Biochemist: The target is the ATP-dependent Clp protease adapter protein ClpS, from Gammaproteobacteria.

Its sequence is: MGKTSDRLDEQHLAEEQVKDAVRPPSMYKVILINDDYTPMEFVIDVLQKFFSYDVERATQLMLRVHYQGKAVCGIYTAEVAETKAVHVNRYARENEHPLLCTLEKA

The starting nanobody, numbered sequentially along its chain, is: QWQLVESGGGLVQAGGSLRLSCTASGFTFSELIMGWYRQTAGNEREWVAFILPTGITAYADSVKGRFTISRDNAKNTVYLQMNSLKPEDTAVYYCAADRWNRPSEQHWGQGTPVTVSS

Co-folded model of the target and the binder:
Amino acid sequence: MGKTSDRLDEQHLAEEQVKDAVRPPSMYKVILINDDYTPMEFVIDVLQKFFSYDVERATQLMLRVHYQGKAVCGIYTAEVAETKAVHVNRYARENEHPLLCTLEKA
Amino acid sequence: QWQLVESGGGLVQAGGSLRLSCTASGFTFSELIMGWYRQTAGNEREWVAFILPTGITAYADSVKGRFTISRDNAKNTVYLQMNSLKPEDTAVYYCAADRWNRPSEQHWGQGTPVTVSS
Repeated sequence: MGKTSDRLDEQHLAEEQVKDAVRPPSMYKVILINDDYTPMEFVIDVLQKFFSYDVERATQLMLRVHYQGKAVCGIYTAEVAETKAVHVNRYARENEHPLLCTLEKA
Repeated sequence: QWQLVESGGGLVQAGGSLRLSCTASGFTFSELIMGWYRQTAGNEREWVAFILPTGITAYADSVKGRFTISRDNAKNTVYLQMNSLKPEDTAVYYCAADRWNRPSEQHWGQGTPVTVSS
């Protein structure tokens, strides 16, 4: 019933841990979503401040958000992507803008 | 109503230059995002350059360093200075305008053809 399987379970878990240790991390897209209220200069500011784009690349991405409804701002590990989304959304709300930053598994 | 009129297209040899103009009427020009697009036969229009109301510019990688977009708000006119032209730049060039947060209201000119011969 359980005795032999408990030892096999521990051996199986060790093998899964080794397998997981060599697995590459899951990657996530950080995405800005267009809305009708957030100013263009604020979107450019967000792209420069949180994604380190120069003004020219930030403007290109802002225009992609404007014309295509959304744009991928970068692809990161889950922890980095979540941190960037939280920081962007907090910054937008502190400045009273509805700008939304979301995540999507890459 | 509102109108966008392009001019300055034509035939030019590779390595040459052209300056396109687009005059807008019926708008508050100083508030517009102004842009240039181009279209080759059998393909979709592709963006070339934009200029924001603030004067900030953006360029497609294929034209960066060769093309310069500028605006003159007193004349309600946007320009595209095209230098070091290549046969691949052959297209119909369209002026476009819209307001921030109103992309579905983007307006287009009728286009001005540019041919770059080798």

Structural biologist: All the structures and binding effects here come from computation, not measurement.

Biochemist: Would the p.Pro53Val and p.Tyr59Gln mutant hurt the binder's grip on the target?

Structural biologist: Yes, predicted binding weakens sharply. Binder Pro53 rests against target Met40, and binder Tyr59 hydrogen-bonds through its backbone to target Gln60. The mutant cannot be placed reliably. Glutamine retains that backbone group, so losing proline's rigidity may matter, but the swaps aren't separated. The starting design remains our baseline.

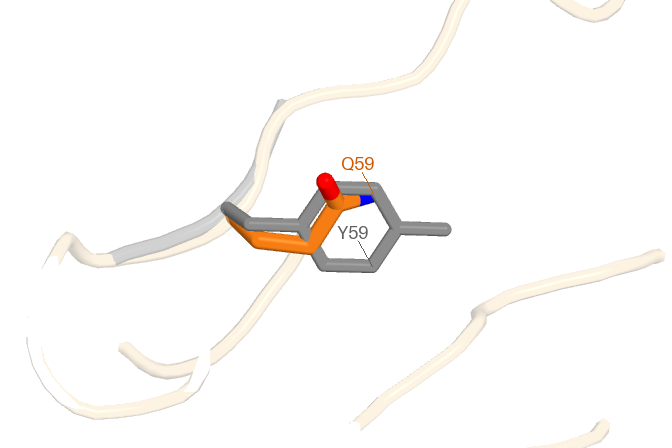
The p.Tyr59Gln swap on the earlier pose, old side chain gray and new orange, with no target residue (otherwise blue) near enough to draw. In every panel, a dashed line is a polar contact in that particular model; the text goes by what most predictions agree on, which may be fewer bonds.

Biochemist: Say what p.Phe50Leu with p.Pro103Ser does to the interaction.

Structural biologist: It greatly loosens the modelled interaction. Binder Phe50 lies against target Leu63 and Tyr67, and binder Pro103 against target His66 and Tyr67. No dependable arrangement emerges afterward, perhaps because removing both rings leaves that helical surface poorly covered.

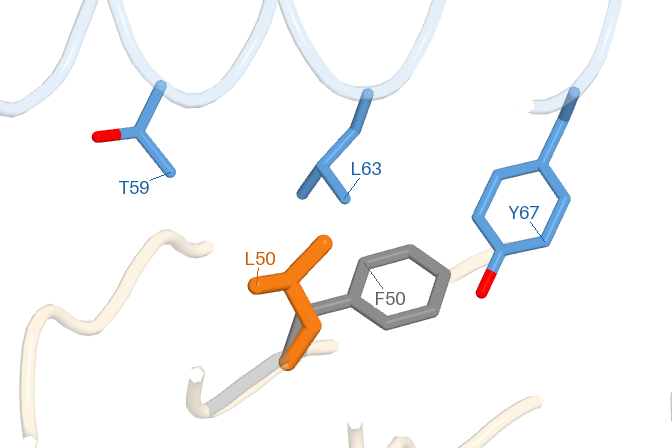
The p.Phe50Leu swap on the earlier pose, beside target Thr59, Leu63 and Tyr67.

Biochemist: Would p.Ala58Tyr with p.Trp100Met be preferred over the baseline?

Structural biologist: No, the baseline is predicted to bind far better. Binder Ala58 touches target Thr59, while binder Trp100 meets target Pro39, Met40, Met62 and His66 and hydrogen-bonds to the Thr38 backbone. The mutant's placement is uncertain. Crowding by tyrosine or loss of tryptophan's aromatic surface could be responsible.

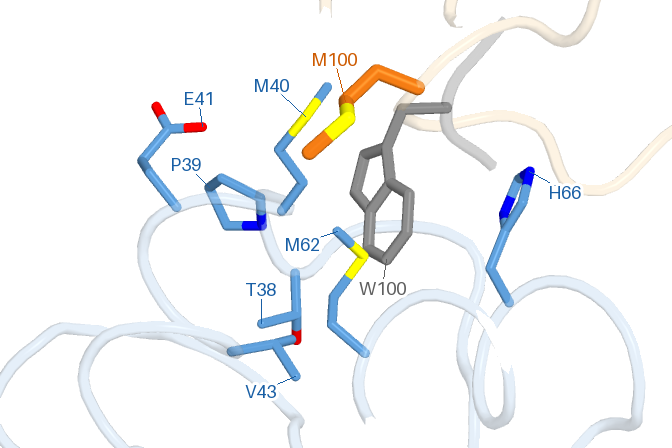
The p.Trp100Met swap on the earlier pose, among target residues including Thr38, Pro39, Met40, Met62 and His66.

Biochemist: Would p.Phe50Tyr with p.Leu52Asp hurt the grip?

Structural biologist: Yes, computed binding is much weaker, with no trustworthy pose. Binder Leu52 sits against target Met40, Thr59 and Met62, a largely nonpolar patch where burying aspartate's charge is probably costly. Tyrosine also adds a hydroxyl to the ring that meets target Leu63 and Tyr67.

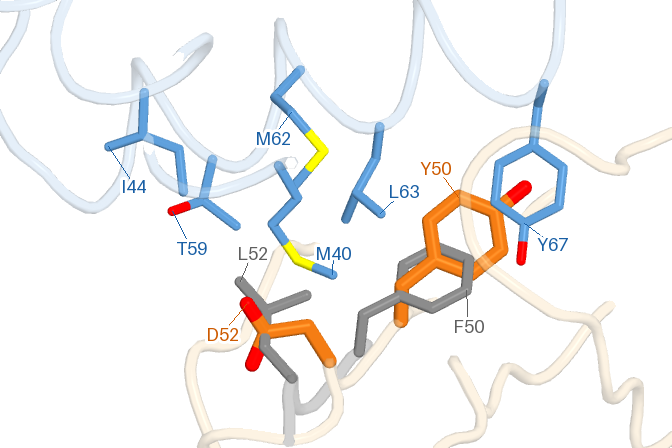
The p.Leu52Asp and p.Phe50Tyr swaps, with target Met40, Ile44, Thr59, Met62, Leu63 and Tyr67.

Biochemist: What does p.Ala58Val do to the interaction?

Structural biologist: It tightens the predicted interaction. Alanine reaches only target Thr59, whereas valine also reaches Glu56 and Gln60. Its compact, nonpolar branch seems to fill spare room against the helix. This mutant becomes the baseline.

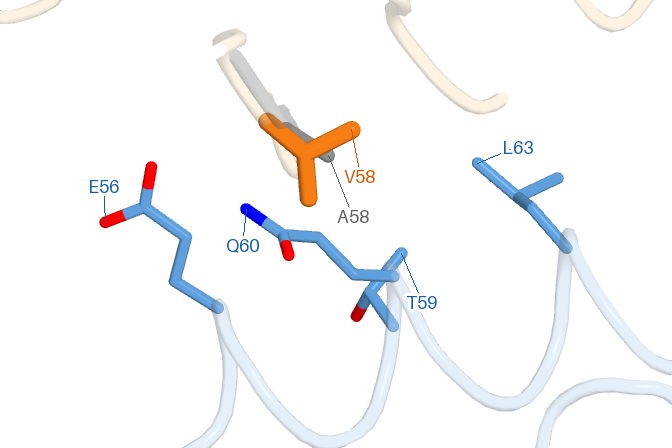
The p.Ala58Val swap, with target Glu56, Thr59, Gln60 and Leu63.

Biochemist: Would p.Leu52Ile with p.Arg99Tyr be preferred for engaging the target?

Structural biologist: Yes, it is expected to bind better. Binder Ile52 keeps leucine's contacts with target Met40, Thr59 and Met62 and adds Leu63. Binder position 99 only grazes target His66 with either residue. Isoleucine's branching may fit better, though either swap could contribute. Both are carried forward.

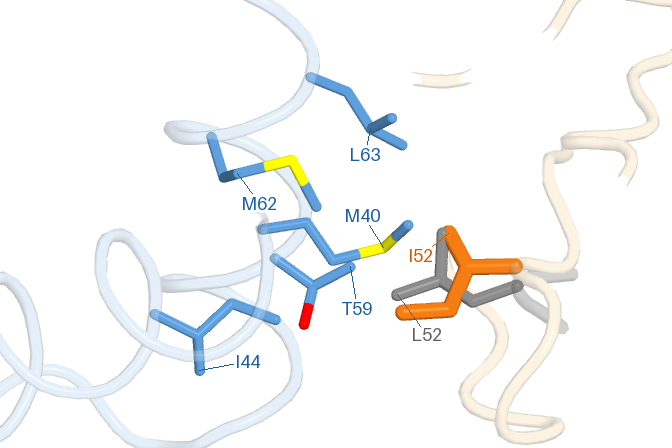
The p.Leu52Ile swap, with target Met40, Ile44, Thr59, Met62 and Leu63.

Biochemist: Would p.Val58Ala hurt this baseline's grip?

Structural biologist: Yes, predicted binding falls steeply. Alanine keeps target Gln60 but loses Glu56 and Thr59. Binder Ile52 also loses target Met40, Met62 and Leu63, although binder Ile33 gains target Met40 and binder Trp100 gains target Glu41. Valine apparently helps seat its neighbors too.

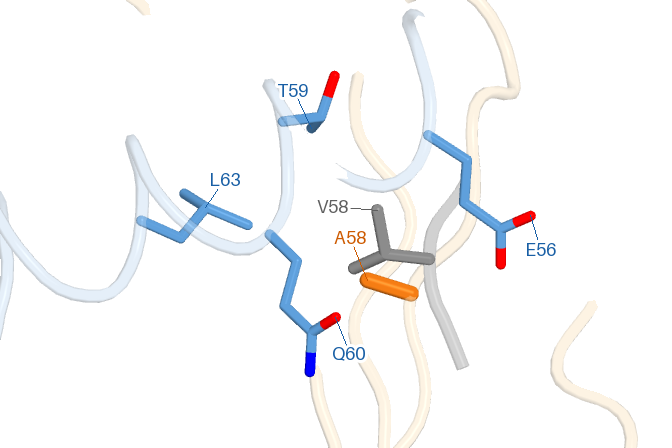
The p.Val58Ala swap, with target Glu56, Thr59, Gln60 and Leu63.

Biochemist: Say what p.Val58His with p.Pro103Lys does.

Structural biologist: It loosens the modelled interaction considerably. Histidine retains only target Gln60 of valine's partners, and lysine gives up proline's contact with target His66 without a lasting replacement. The binder shifts, its Trp47 leaving target Gln60 and its Ile52 leaving target Met40 and Met62, despite gains elsewhere at target Met40 and Glu41. Histidine's bulk or a more flexible loop could explain it.

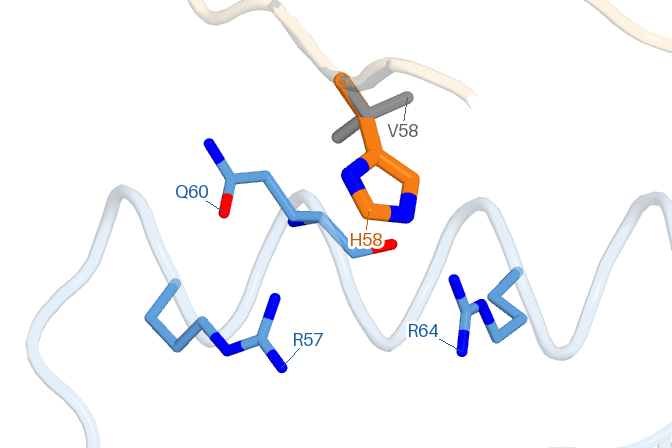
The p.Val58His swap, with the old binder laid onto the new pose, beside target Arg57, Gln60 and Arg64.

Biochemist: Would p.Thr57Ile be preferred over the baseline?

Structural biologist: No, neither is predicted to bind appreciably better. Both side chains merely brush target Glu56, so added nonpolar surface probably has little to settle against. The binder keeps Thr57.

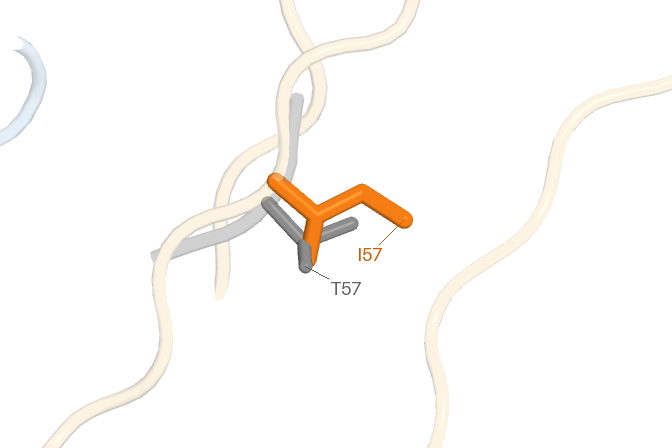
The p.Thr57Ile swap, with no target residue close enough to draw.

Biochemist: Would p.Asp98Ser hurt the grip?

Structural biologist: Yes, computed binding weakens greatly. Binder Asp98, in CDR3, hydrogen-bonds to target His66 and Tyr67 and leans on that tyrosine. Serine holds no stable contact, probably because it is too short and lacks the carboxylate that accepts those bonds. The binder moves, its Ile52 losing target Met40 and Thr59 and its Ile33 trading target Leu63 for Met40.

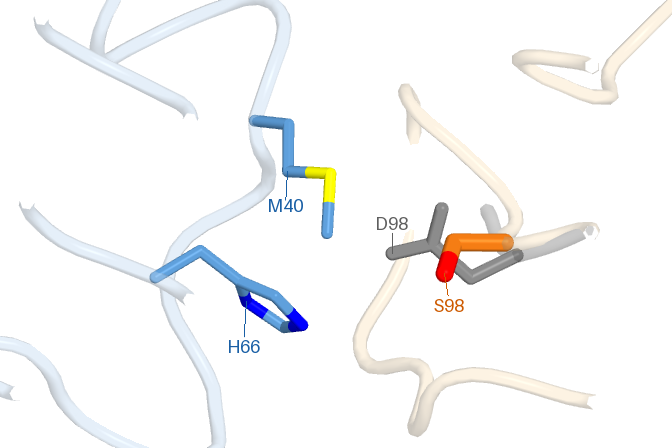
The p.Asp98Ser swap, with the old binder laid onto the new pose, beside target Met40 and His66.

Biochemist: What does p.Tyr99Lys do to the interaction?

Structural biologist: It loosens it in the prediction. Either residue only skims target His66, so local contacts don't explain the result. Binder Gln106 stops resting against target Tyr67, which suggests an indirect effect through the loop.

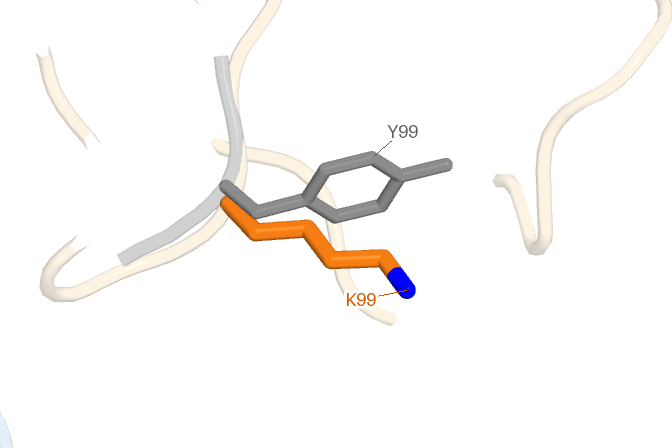
The p.Tyr99Lys swap, with no target residue near enough to show.

Biochemist: Would p.Val58Ala with p.Gln106Arg be preferred?

Structural biologist: No, the baseline has far better predicted binding. Alanine again keeps only target Gln60, while arginine touches target Tyr67 without glutamine's hydrogen bond. The binder shifts, with its Ile52 and Pro53 leaving target Met40 as its Ile33 arrives. The alanine swap is very costly alone, so arginine's share is unclear.

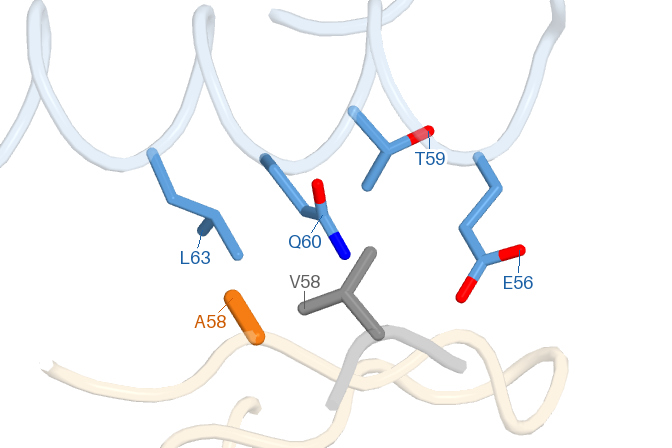
The p.Val58Ala swap, beside target Glu56, Thr59, Gln60 and Leu63.

Biochemist: Would p.Thr57Arg with p.Trp100Phe hurt the grip?

Structural biologist: No, it is predicted to improve it. Binder position 57 still only grazes target Glu56. Binder Phe100 lies against target Met40 and Glu41, giving up tryptophan's contacts with target Thr38, Pro39, Met62 and His66. Target Met40 exchanges binder Ile52 and Pro53 for binder Ile33 and Asn101, the latter also bonding to its backbone. The smaller ring may let CDR3 resettle, but neither swap is tested alone. Both enter the baseline.

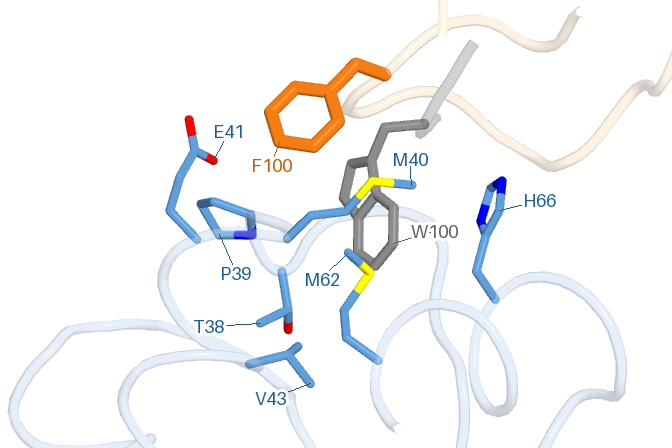
The p.Trp100Phe swap, among target residues including Pro39, Met40, Glu41, Met62 and His66.

Biochemist: Say what p.Phe50Tyr with p.Ser104Gly does.

Structural biologist: It loosens the computed interaction. Tyrosine keeps phenylalanine's contacts with target Leu63 and Tyr67, but glycine loses serine's contact with target His66, and binder Asn101 no longer nestles against target Met40. Either a floppier loop or the added hydroxyl could be the cause.

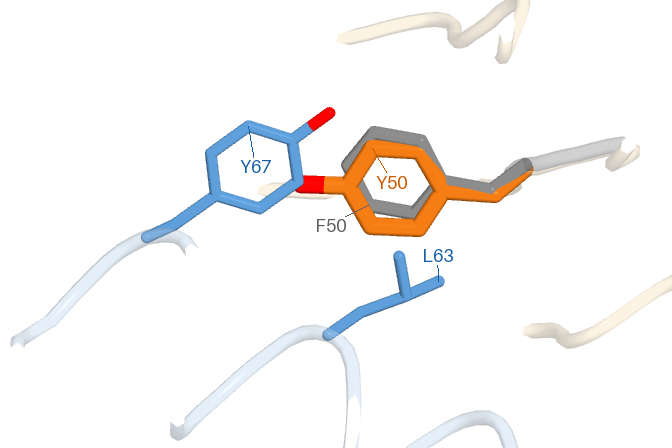
The p.Phe50Tyr swap, with target Leu63 and Tyr67.

Biochemist: Would p.Ile52Met with p.Arg102Asp be preferred?

Structural biologist: No, the baseline is expected to bind better. Methionine keeps isoleucine's contacts with target Thr59 and Leu63, while aspartate loses arginine's faint touch on target Met40 and His66. The pose changes: binder Trp47 moves from target Gln60 to Tyr67 and Gln68, binder Phe50 leaves target Leu63, and binder Ile56 leaves target Val55. Methionine's flexibility or the charge reversal might drive that.

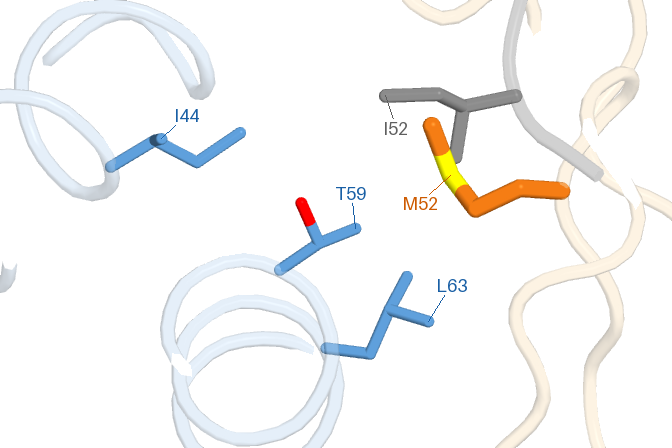
The p.Ile52Met swap, with target Ile44, Thr59 and Leu63.

Biochemist: Would p.Val58Ala with p.Asp98Ser hurt the grip?

Structural biologist: Yes, predicted binding is far weaker, and no convincing complex forms. In the baseline, binder Val58 meets target Thr59 and Gln60, and binder Asp98 bonds to target His66 and Tyr67. Each swap is damaging alone in the earlier baseline, so both probably contribute.

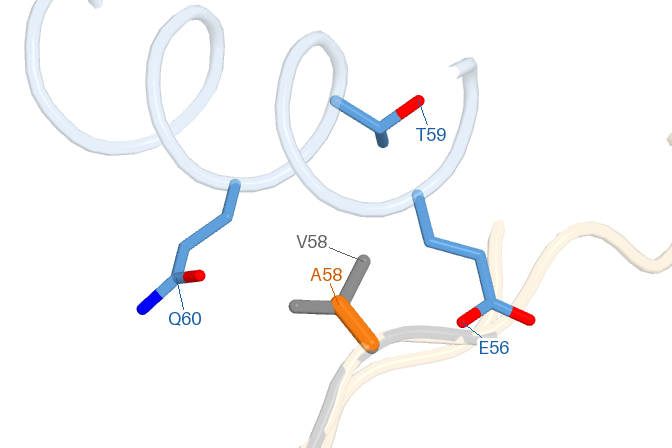
The p.Val58Ala swap on the earlier pose, beside target Glu56, Thr59 and Gln60.

Biochemist: What does p.Asn101Ser do to the interaction?

Structural biologist: It loosens the modelled interaction severely. Binder Asn101 lies against target Met40 and hydrogen-bonds to its backbone and to target Glu41. Serine keeps only the Glu41 bond. Binder Ile52, Pro103 and Ser104 also lose target Leu63, Asp36 and His66, respectively. The longer amide seems to anchor the loop by reaching both partners.

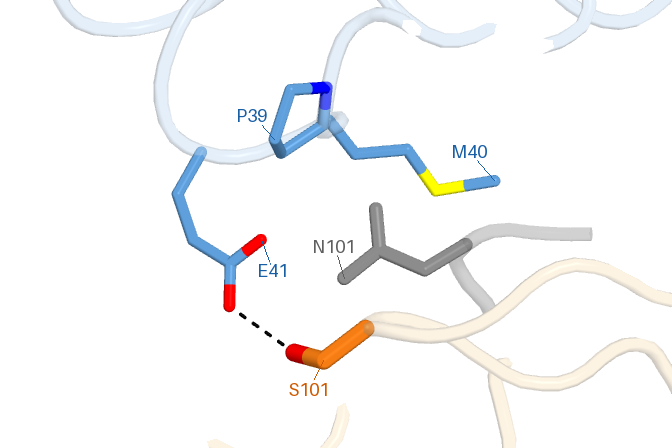
The p.Asn101Ser swap, with target Pro39, Met40 and Glu41.

Biochemist: Would p.Val58Asn be preferred over the baseline?

Structural biologist: No, the baseline's predicted binding is much better. Asparagine bonds to the backbone of target Gln60 and touches Gln60 and Leu63, but loses valine's contact with target Thr59. The binder slides, its Trp47, Phe50 and Ile56 leaving target Gln60, Leu63 and Val55, respectively. The new bond and fresh contacts elsewhere apparently cannot replace valine's nonpolar fit.

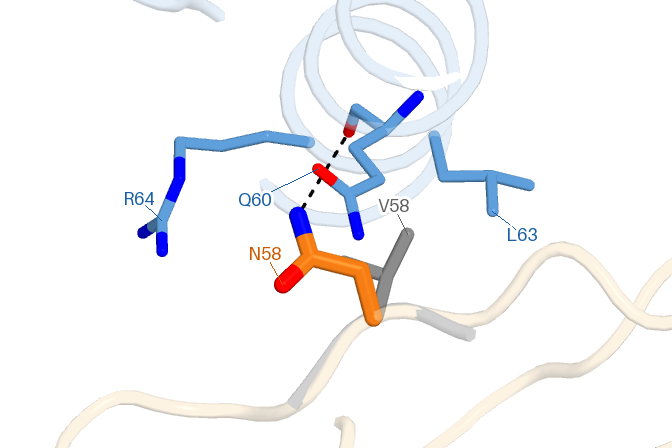
The p.Val58Asn swap, with the old binder laid onto the new pose, beside target Gln60, Leu63 and Arg64.

Biochemist: Which design comes out best overall?

Structural biologist: The one carrying p.Leu52Ile, p.Thr57Arg, p.Ala58Val, p.Arg99Tyr and p.Trp100Phe. It is predicted to bind far better than the start, with a confidently modelled interface.

Its sequence is: QWQLVESGGGLVQAGGSLRLSCTASGFTFSELIMGWYRQTAGNEREWVAFIIPTGIRVYADSVKGRFTISRDNAKNTVYLQMNSLKPEDTAVYYCAADYFNRPSEQHWGQGTPVTVSS

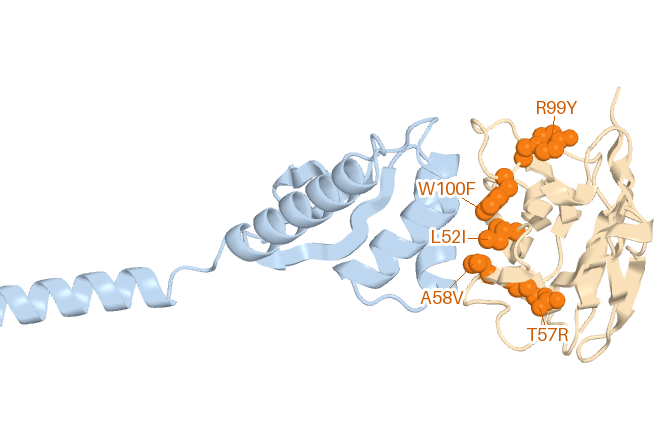
The final complex, target pale blue and binder pale orange, with side chains that differ from the start as orange spheres.

Biochemist: So what does this target want from a binder?

Structural biologist: The predictions favor nonpolar cover along the target's helical face from Val55 to Tyr67, supplied by binder Ile33, Trp47, Phe50, Ile52, Ile56 and Val58. The evidence is clearest at binder position 58, where compact, branched valine beats both alanine and asparagine.

They also favor polar side chains with enough reach in CDR3: binder Asp98 for target His66 and Tyr67, and binder Asn101 for target Glu41 and the Met40 backbone. Binder Pro103, Ser104 and Gln106 add contacts with target Asp36, His66 and Tyr67. Binder Phe100 appears to suit target Met40 and Glu41, though its support, like that for binder Ile52 and Arg57, comes only from paired swaps. Tyrosine beats lysine at binder position 99 despite little direct contact.

The predictions argue against serine at binder position 98 or 101 and, less certainly because those swaps come in pairs, against charge at 52, large rings at 58 and replacing the binder's Phe50 or interface prolines.